The BrnT family toxin from Treponema posed a problem of mixed chemistry: the site combined aromatic side chains, which favor nonpolar cover, with charged residues and backbone groups that need water or a hydrogen-bond partner. The binder was a nanobody, and a script made replacements in the best design so far, the incumbent. All structures and binding effects described here were computed, and none was measured.

Target sequence: MGKTVIHGNFEWDSDKAETNKKKHGIAFEEILPMFYSPLFWEQLDTAHSTAEETRYWGIARINGFVVVVCNYMEKKRIRIISARISTKEEERRYEEWCKQFYR

Starting nanobody: QVQLQESGGGLVQAGDSLRLSCAASGRDLSNSYMGWFRQAPGKEREFVAASRIFTYYADSVKGRFTISRNNAKNTVYLQMNSLKPEDTAVYYCVATVPPEGATGIYDMSDVYWGQGTQVTVSS

Here is the predicted structure of the unmutated complex.
């Protein structure tokens, strides 16, 4: 277990951030703007949620990529667990969802 | 299924204030995206403000408009101050809600729209 890194409205485990960067090529600091996008979509992650901890998948386009993030609310901050580039199917579904705003 | 009902629109003078309300029924939206878009005559629909974990604003309304919500009443509000003629539009409430039984990223949220409320700001 690493230590908790605090970054404004966000937090994460330092060891998980390093592992995520090695595995997916994404630094958590770089994707934080996705949470402020008006087209940021979030879905309950029922597979990983518990009665005590509600987890979400978030998805948005940032820096030309569609990024999927796993997170939950820790008191007043969002705790980031992982972030990765979407699959092609996830990107297609995200783009179809976005069209609902502008049809 | 979700229904959204806007209220509070009207005709006002430049510099006046209005408060829009959007009441949701059918589902509890406390963990859902709720927000406002607007469409002026002859223009594309544009984002105004949204509330989820944080609040978000279009640059054109920052400092003048404030979005808030009352989760107990399943309602979102848009306080519009210092109104300008360019704010004239039909204002639509929007919410995104996961399908009942949604289990992952492949179960994208449905988008629900209200019928709209007219705001007219005369010069």
């Amino acid at each position: 277990m690493g230590k908790t890194v605090i970054h404004g409205n966000f937090e994460w485990d330092s060891d998980k951030a390093e592992t995520n960067k090695k595995k997916h090529g994404i630094a958590f600091e770089e994707i934080l703007p996705m949470f402020y996008s008006p087209l940021f979509w979030e879905q309950l992650d029922t597979a990983h949620s518990t009665a005590e901890e509600t987890r979400y998948w978030g998805i948005a386009r940032i820096n030309g990529f569609v990024v999927v993030v796993c997170n939950y609310m820790e008191k007043k901050r969002i705790r980031i667990i992982s972030a990765r580039i979407s699959t092609k199917e996830e990107e297609r579904r995200y783009e179809e969802w976005c069209k609902q705003f502008y049809r | 299924q979700v229904q959204l009902q806007e209220s509070g629109g009207g005709l006002v003078q430049a510099g006046d204030s209005l408060r829009l309300s959007c009441a949701a029924s059918g589902r509890d939206l406390s963990n859902s995206y709720m927000g406002w878009f607007r469409q002026a005559p002859g223009k594309e629909r544009e984002f105004v403000a949204a509330s989820r974990i944080f609040t978000y604003y279009a640059d054109s309304v920052k400092g003048r408009f404030t979005i808030s919500r009352n989760n107990a009443k399943n309602t979102v509000y848009l306080q519009m101050n210092s109104l300008k003629p360019e704010d004239t539009a039909v204002y639509y409430c929007v919410a995104t809600v996961p399908p009942e039984g949604a289990t992952g990223i492949y179960d994208m949220s449905d988008v629900y729209w209200g019928q709209g409320t007219q705001v007219t700001v005369s010069s």

Numbering ran sequentially along each chain, without an antibody scheme.

## Step 1: I53F+V111D

I53F+V111D came out behind the starting design in the prediction. In CDR2, Ile53 had rested against the target's Met73 and Ile78, while Val111 in CDR3 had met the target's Trp97, Gln100 and Phe101. The variant could not be placed reliably, so its contacts were unknown. A carboxylate beside two aromatic rings may have been costly, but neither replacement was isolated.

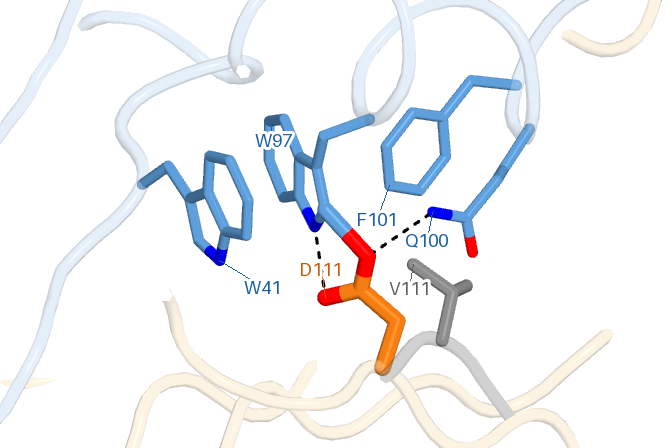
V111D is shown with the old side chain in gray, the new in orange, and target residues Trp41, Trp97, Gln100 and Phe101 in blue. Here and below, any dashes link polar atoms that lie close in one sampled model; some don't hold up in repeat predictions, and the text doesn't count them.

## Step 2: Y56V

Y56V came out ahead in the prediction and was carried forward. The CDR2 tyrosine had touched the target's Phe35 and Tyr36 and hydrogen-bonded to the Phe35 backbone. Valine kept only the Tyr36 contact, but the binder's Phe54 now reached Phe35. The smaller residue perhaps let its neighbor settle better, outweighing both that lost bond and another between the binder's Asp107 and the target's Gln43.

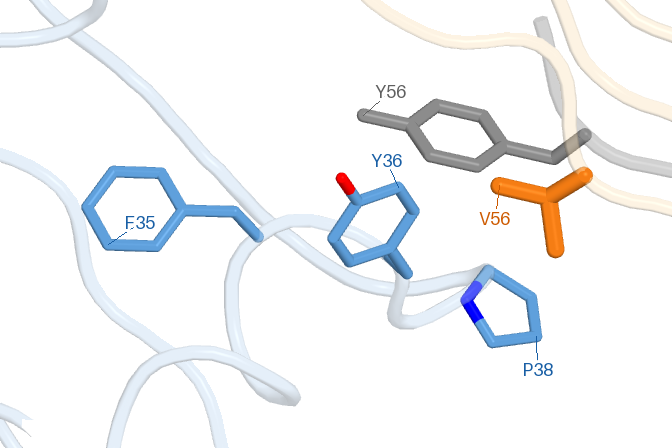
Y56V is shown with target residues Phe35, Tyr36 and Pro38.

## Step 3: S109G

The prediction put S109G about level with the incumbent, which stayed. Ser109 in CDR3 had hydrogen-bonded to the target's Trp41 and, through its backbone, to Trp97. Glycine lost both bonds, but the binder's Met108 backbone and Thr96 formed new ones to the same tryptophans, which may have compensated.

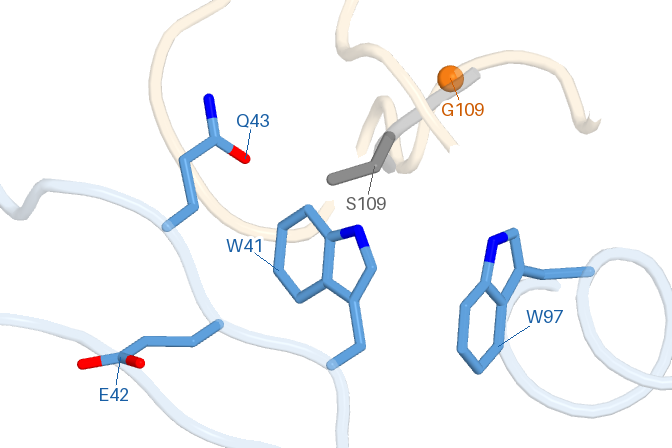
S109G is shown near the target's Trp41 and Trp97.

## Step 4: F54R+M108F+V111S

F54R+M108F+V111S came out far behind in the prediction. The binder's Phe54 had occupied a largely aromatic patch, Met108 had lain against the target's Trp41, Tyr94 and Trp97, and Val111 had covered the target's Trp97 and Phe101. No dependable complex emerged. Adding charge, rigid bulk and polarity at three nonpolar contacts was plausibly too disruptive, though the blame could not be divided.

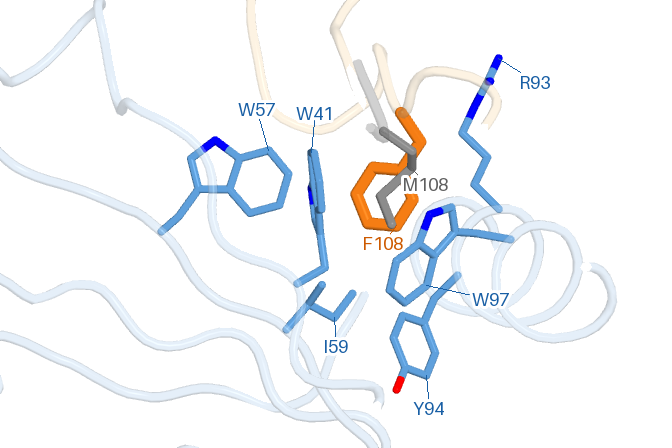
M108F is shown among target residues Trp41, Ile59, Tyr94 and Trp97.

## Step 5: Y33N+S109P

With Y33N+S109P, the design came out ahead in the prediction and became the incumbent. In CDR1, Asn33 gave up the tyrosine's hydrogen bond to the target's Pro38 backbone, while the binder's Arg52 gained bonds to that backbone and to neighboring Ser37. Pro109 lay against the target's Trp41 and Trp97 and kept the backbone bond to Trp97. Proline suits aromatic faces and stiffens loops, but either replacement could have supplied the gain.

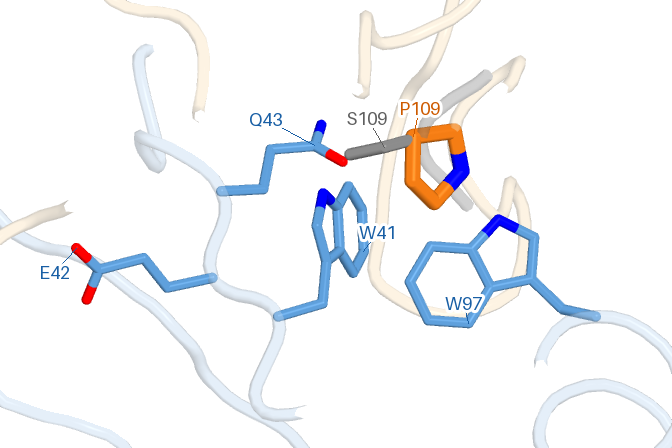
S109P is shown with target residues Trp41, Glu42, Gln43 and Trp97.

## Step 6: F54N

On its own, F54N fell behind in the prediction. The phenyl ring had contacted the target's Asn9, Phe10, Phe35, Tyr36 and Ile78, whereas asparagine only grazed the last three. A small amide apparently could not replace a broad nonpolar surface in this patch.

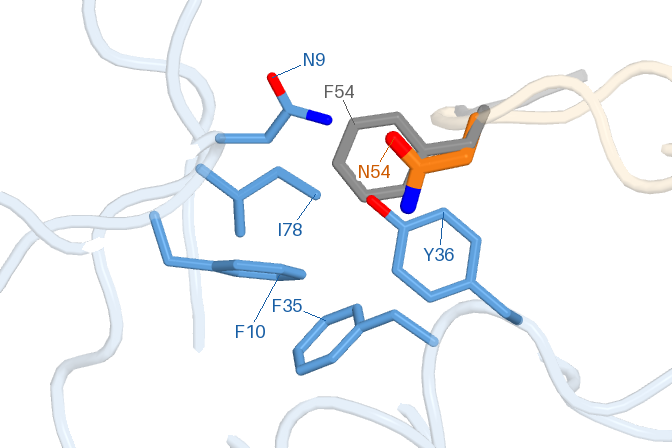
F54N is shown amid the target's Asn9, Phe10, Phe35, Tyr36 and Ile78.

## Step 7: G104L+Y106N

G104L+Y106N finished roughly even in the prediction and was not kept. Leu104 in CDR3 merely brushed the target's Trp57, much as glycine had. Tyr106 had leaned on the target's Glu90, and asparagine leaned on Arg93 instead. Bulk seemed to buy little at either position.

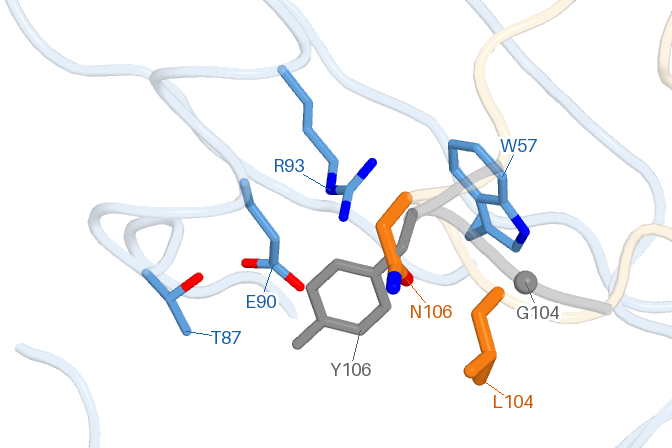
G104L+Y106N is shown with target residues Trp57, Glu90 and Arg93.

## Step 8: I53F+Y106H+P109V

The prediction placed I53F+Y106H+P109V behind the incumbent. Phe53 still touched the target's Glu42, Met73 and Ile78 but lost a backbone bond to Glu42. His106 traded contact with the target's Glu90 for a backbone bond to Arg93, and Val109 kept proline's partners. The binder's Arg52 and Phe54 each lost an interaction, suggesting, without proof, that the larger ring disturbed CDR2.

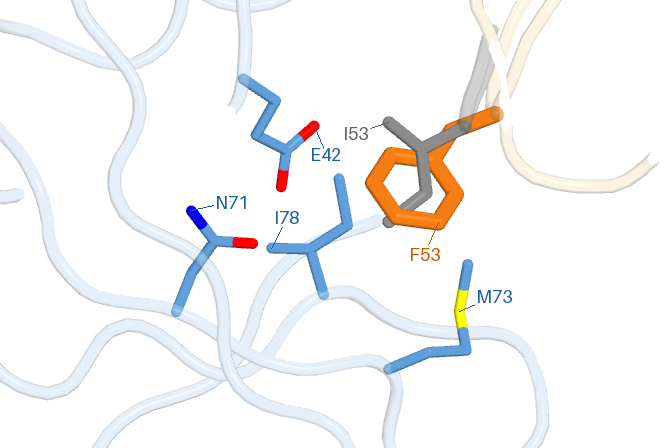
I53F is shown beside the target's Glu42, Asn71, Met73 and Ile78.

## Step 9: P109Q

P109Q came out behind in the prediction. Glutamine added a hydrogen bond to the target's Glu42 backbone and kept the backbone bond to Trp97, but no longer nestled against that tryptophan. The new polar contact apparently did not repay the loss of proline's fit or rigidity.

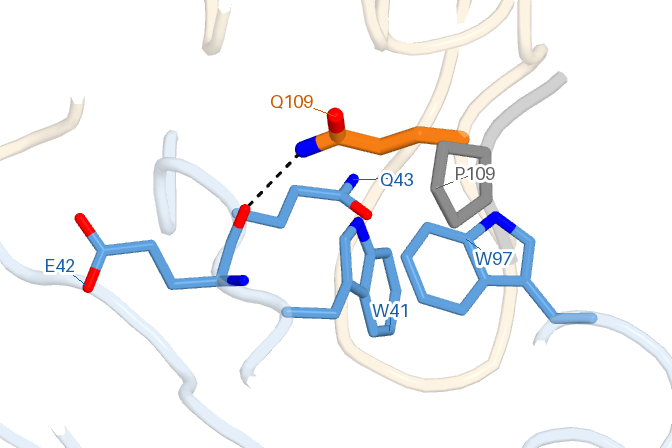
P109Q is shown with the target's Trp41, Glu42 and Trp97.

## Step 10: T96S+G104S+P109S

T96S+G104S+P109S came out about level in the prediction, leaving the incumbent in place. The binder's Ser96, Ser104 and Ser109 hydrogen-bonded to the target's Trp97, Gln43 and Trp41 respectively, Ser104 through its backbone. Further bonds formed to the target's Gln100. These gains may have offset the nonpolar contact lost at the target's Trp97 and Phe101.

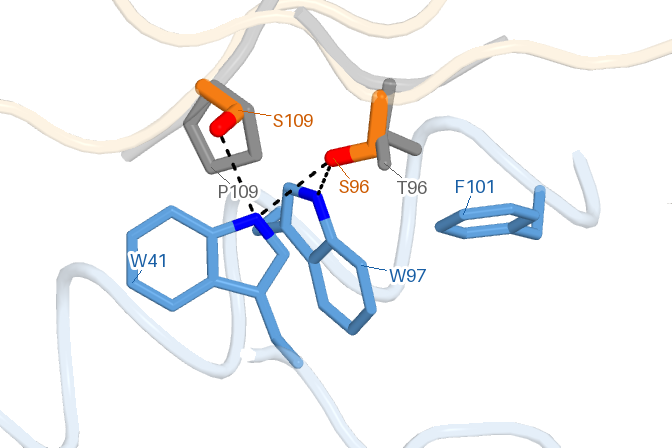
T96S+P109S is shown near target residues Trp41, Trp97 and Phe101.

## Step 11: I105N+D107Y+P109D

In the prediction, I105N+D107Y+P109D ended up behind. Ile105 in CDR3 had sat among the target's Trp57, Ile59, Val68 and Glu90, and asparagine lost those contacts. Tyr107 remained as peripheral as the aspartate before it, while Asp109 hydrogen-bonded to the target's Trp41. Vacating a mostly hydrophobic pocket was a likely cost, though losing proline may also have mattered.

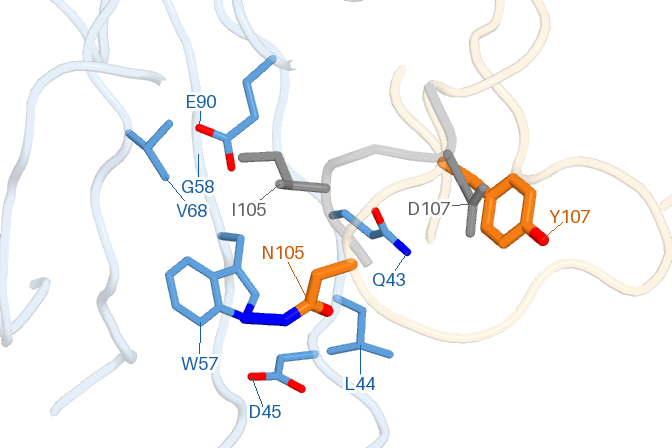
I105N+D107Y is shown with target residues Gln43, Trp57, Val68 and Glu90.

## Step 12: V111H

V111H alone came out far behind in the prediction. Histidine hydrogen-bonded to the target's Trp97 and still touched Phe101, but lost Gln100. The binder's Thr96 also lost its close fit against both aromatic rings. The bulkier, more polar side chain seemed to disrupt a surface that valine and threonine had covered together.

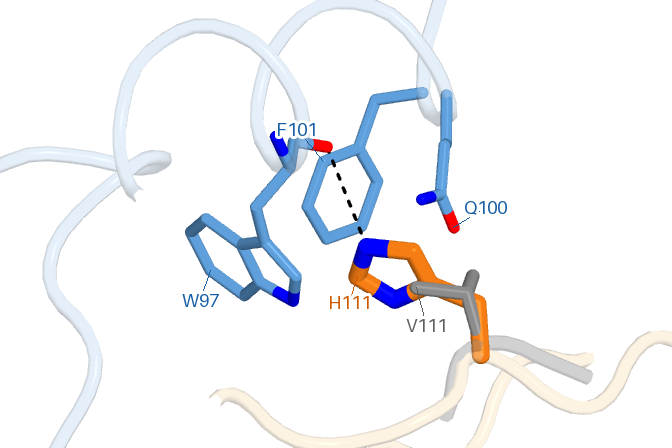
V111H is shown against the target's Trp97, Gln100 and Phe101.

## Step 13: P98A+Y106F+P109I

P98A+Y106F+P109I landed behind the incumbent in the prediction. In CDR3, Ala98 lost contact with the target's Trp41 and Ile109 lost the backbone bond to Trp97, although Phe106 gained the target's Arg93. The binder's Met108 also came away from both tryptophans, so removing two prolines may have reshaped the loop.

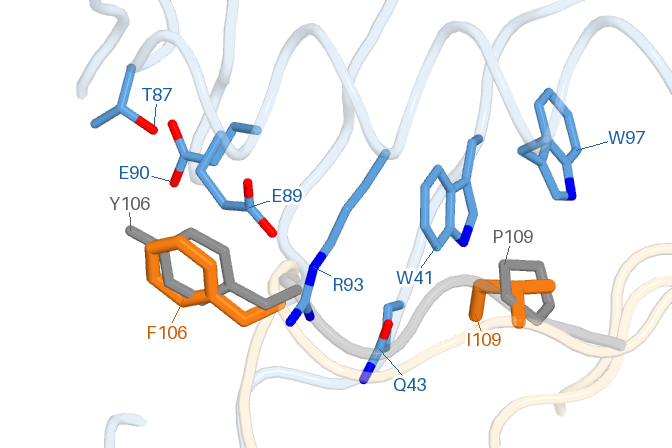
Y106F+P109I is shown with target residues Trp41, Glu90, Arg93 and Trp97.

## Step 14: I105V

I105V was about tied with the incumbent in the prediction and was not adopted. One carbon shorter, valine lost the target's Ile59 but retained Trp57, Val68 and Glu90. The pocket appeared to tolerate a smaller occupant that stayed nonpolar.

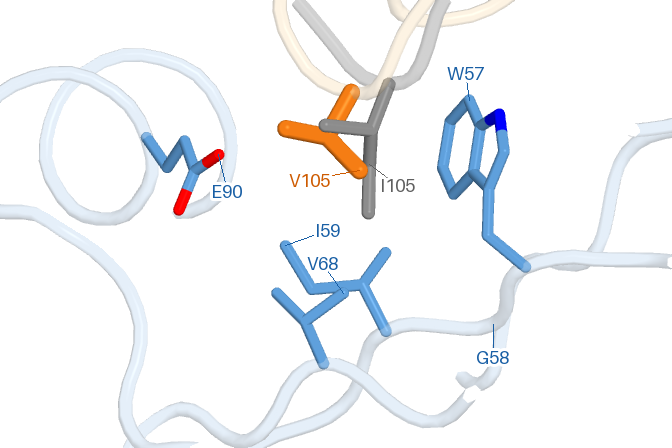
I105V is shown among the target's Trp57, Ile59, Val68 and Glu90.

## Step 15: V111E

The prediction left V111E behind. Glutamate hydrogen-bonded to the target's Gln100 but gave up Trp97, and the binder's Thr96 lost the target's Phe101. As with histidine, a new hydrogen bond seemed a poor exchange for compact nonpolar cover.

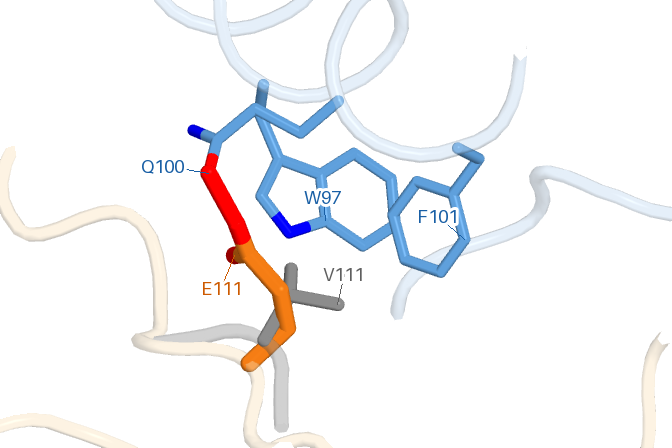
V111E is shown with target residues Trp97, Gln100 and Phe101.

## Step 16: I53G+P98Y

I53G+P98Y came out behind in the prediction. Tyr98 gained hydrogen bonds to the target's backbone at Glu42 and Gln43. Gly53, however, surrendered isoleucine's contacts with the target's Glu42 and Ile78 and scarcely reached Met73. That loss, or greater flexibility in both loops, may have outweighed the new bonds.

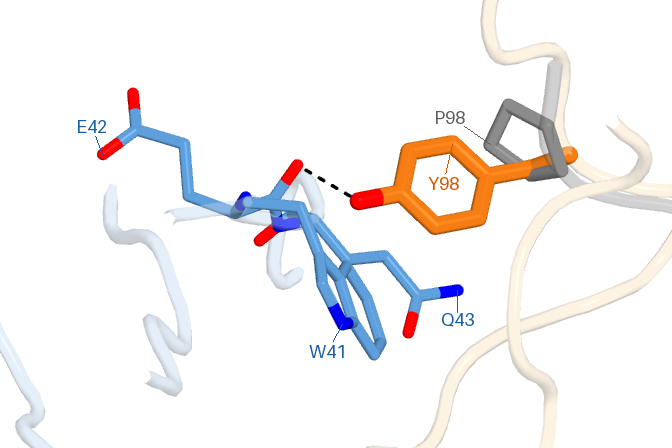
P98Y is shown alongside the target's Trp41, Glu42 and Gln43.

## Step 17: R52G+V56Y+P109N

R52G+V56Y+P109N dropped far behind in the prediction. It removed the arginine that had bonded to the target's Ser37 and Pro38, reversed the earlier gain at binder position 56, and took proline away from the target's tryptophans. The modelled complex was too uncertain for contacts to explain the size of the drop.

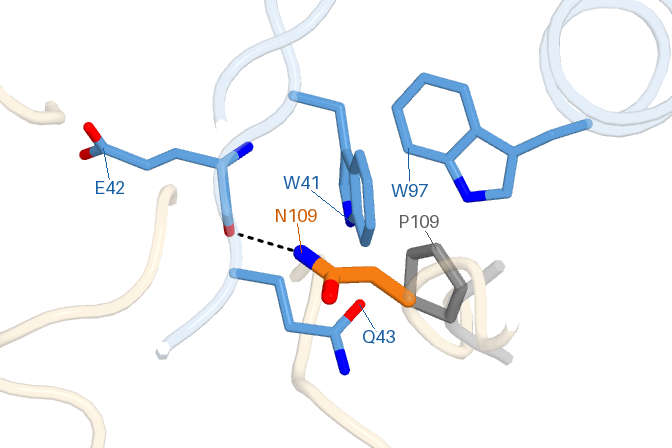
P109N is shown near target residues Trp41 and Trp97.

## Step 18: R52S+I105M+Y106T

R52S+I105M+Y106T came out far ahead in the prediction and became the incumbent. Met105 kept all of isoleucine's partners and added the target's Trp41, Gln43 and Gly58. Thr106 met the target's Glu89 and Glu90 and made a backbone bond to Arg93. Ser52 lost arginine's hydrogen bonds and hardly touched the target's Phe40, but the binder's Asn33 now bonded to the Phe40 backbone and Ile53 rested against that residue. Flexible methionine plausibly filled the pocket better while serine made room for its neighbors, although no replacement could be credited alone.

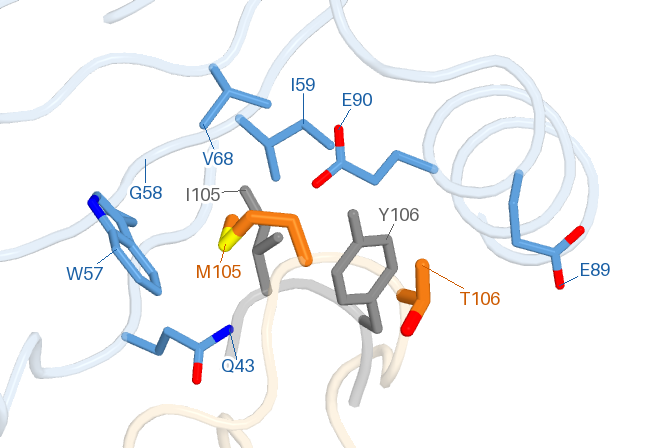
I105M+Y106T is shown with target residues Gln43, Trp57, Ile59, Val68, Glu89 and Glu90.

## What the predictions favored

The best design carried Y33N+R52S+Y56V+I105M+Y106T+S109P and came out far ahead of the start in the prediction, with a confidently modelled interface.

Final nanobody: QVQLQESGGGLVQAGDSLRLSCAASGRDLSNSNMGWFRQAPGKEREFVAASSIFTVYADSVKGRFTISRNNAKNTVYLQMNSLKPEDTAVYYCVATVPPEGATGMTDMPDVYWGQGTQVTVSS

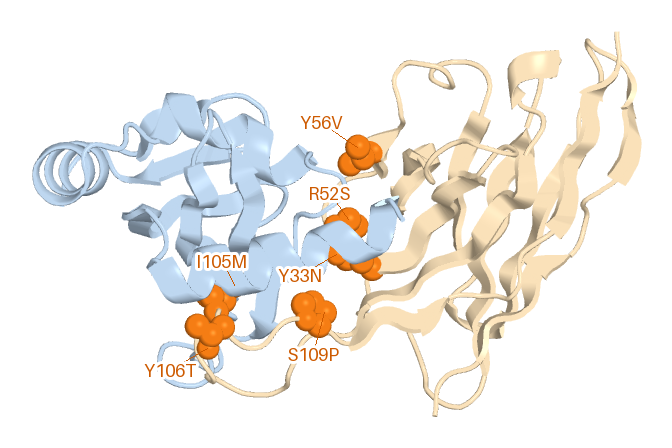
The whole final complex is shown with the target in pale blue, the binder in pale orange, and side chains that differ from the start as orange spheres.

In CDR2, the predictions favored an aromatic Phe54 against the target's Phe10, Phe35, Tyr36 and Ile78, flanked by aliphatic Ile53 and Val56. In CDR3, they favored a nonpolar residue at 105, methionine in the best design, for the target's Trp57, Ile59 and Val68 pocket. The binder's Thr96, Met108, Pro109 and Val111 covered the target's Trp41, Trp97 and Phe101, helped by framework residues Phe37 and Trp113. Small polar residues at binder positions 33, 52 and 106 were favored only as parts of combinations.

The replacements to avoid on the binder, judged singly, were asparagine at 54, glutamine at 109, and histidine or glutamate at 111. The last three each added a hydrogen bond and still fell behind. Overall, the predictions favored close nonpolar cover of this target's aromatic rings, with hydrogen bonds added where they left that cover intact.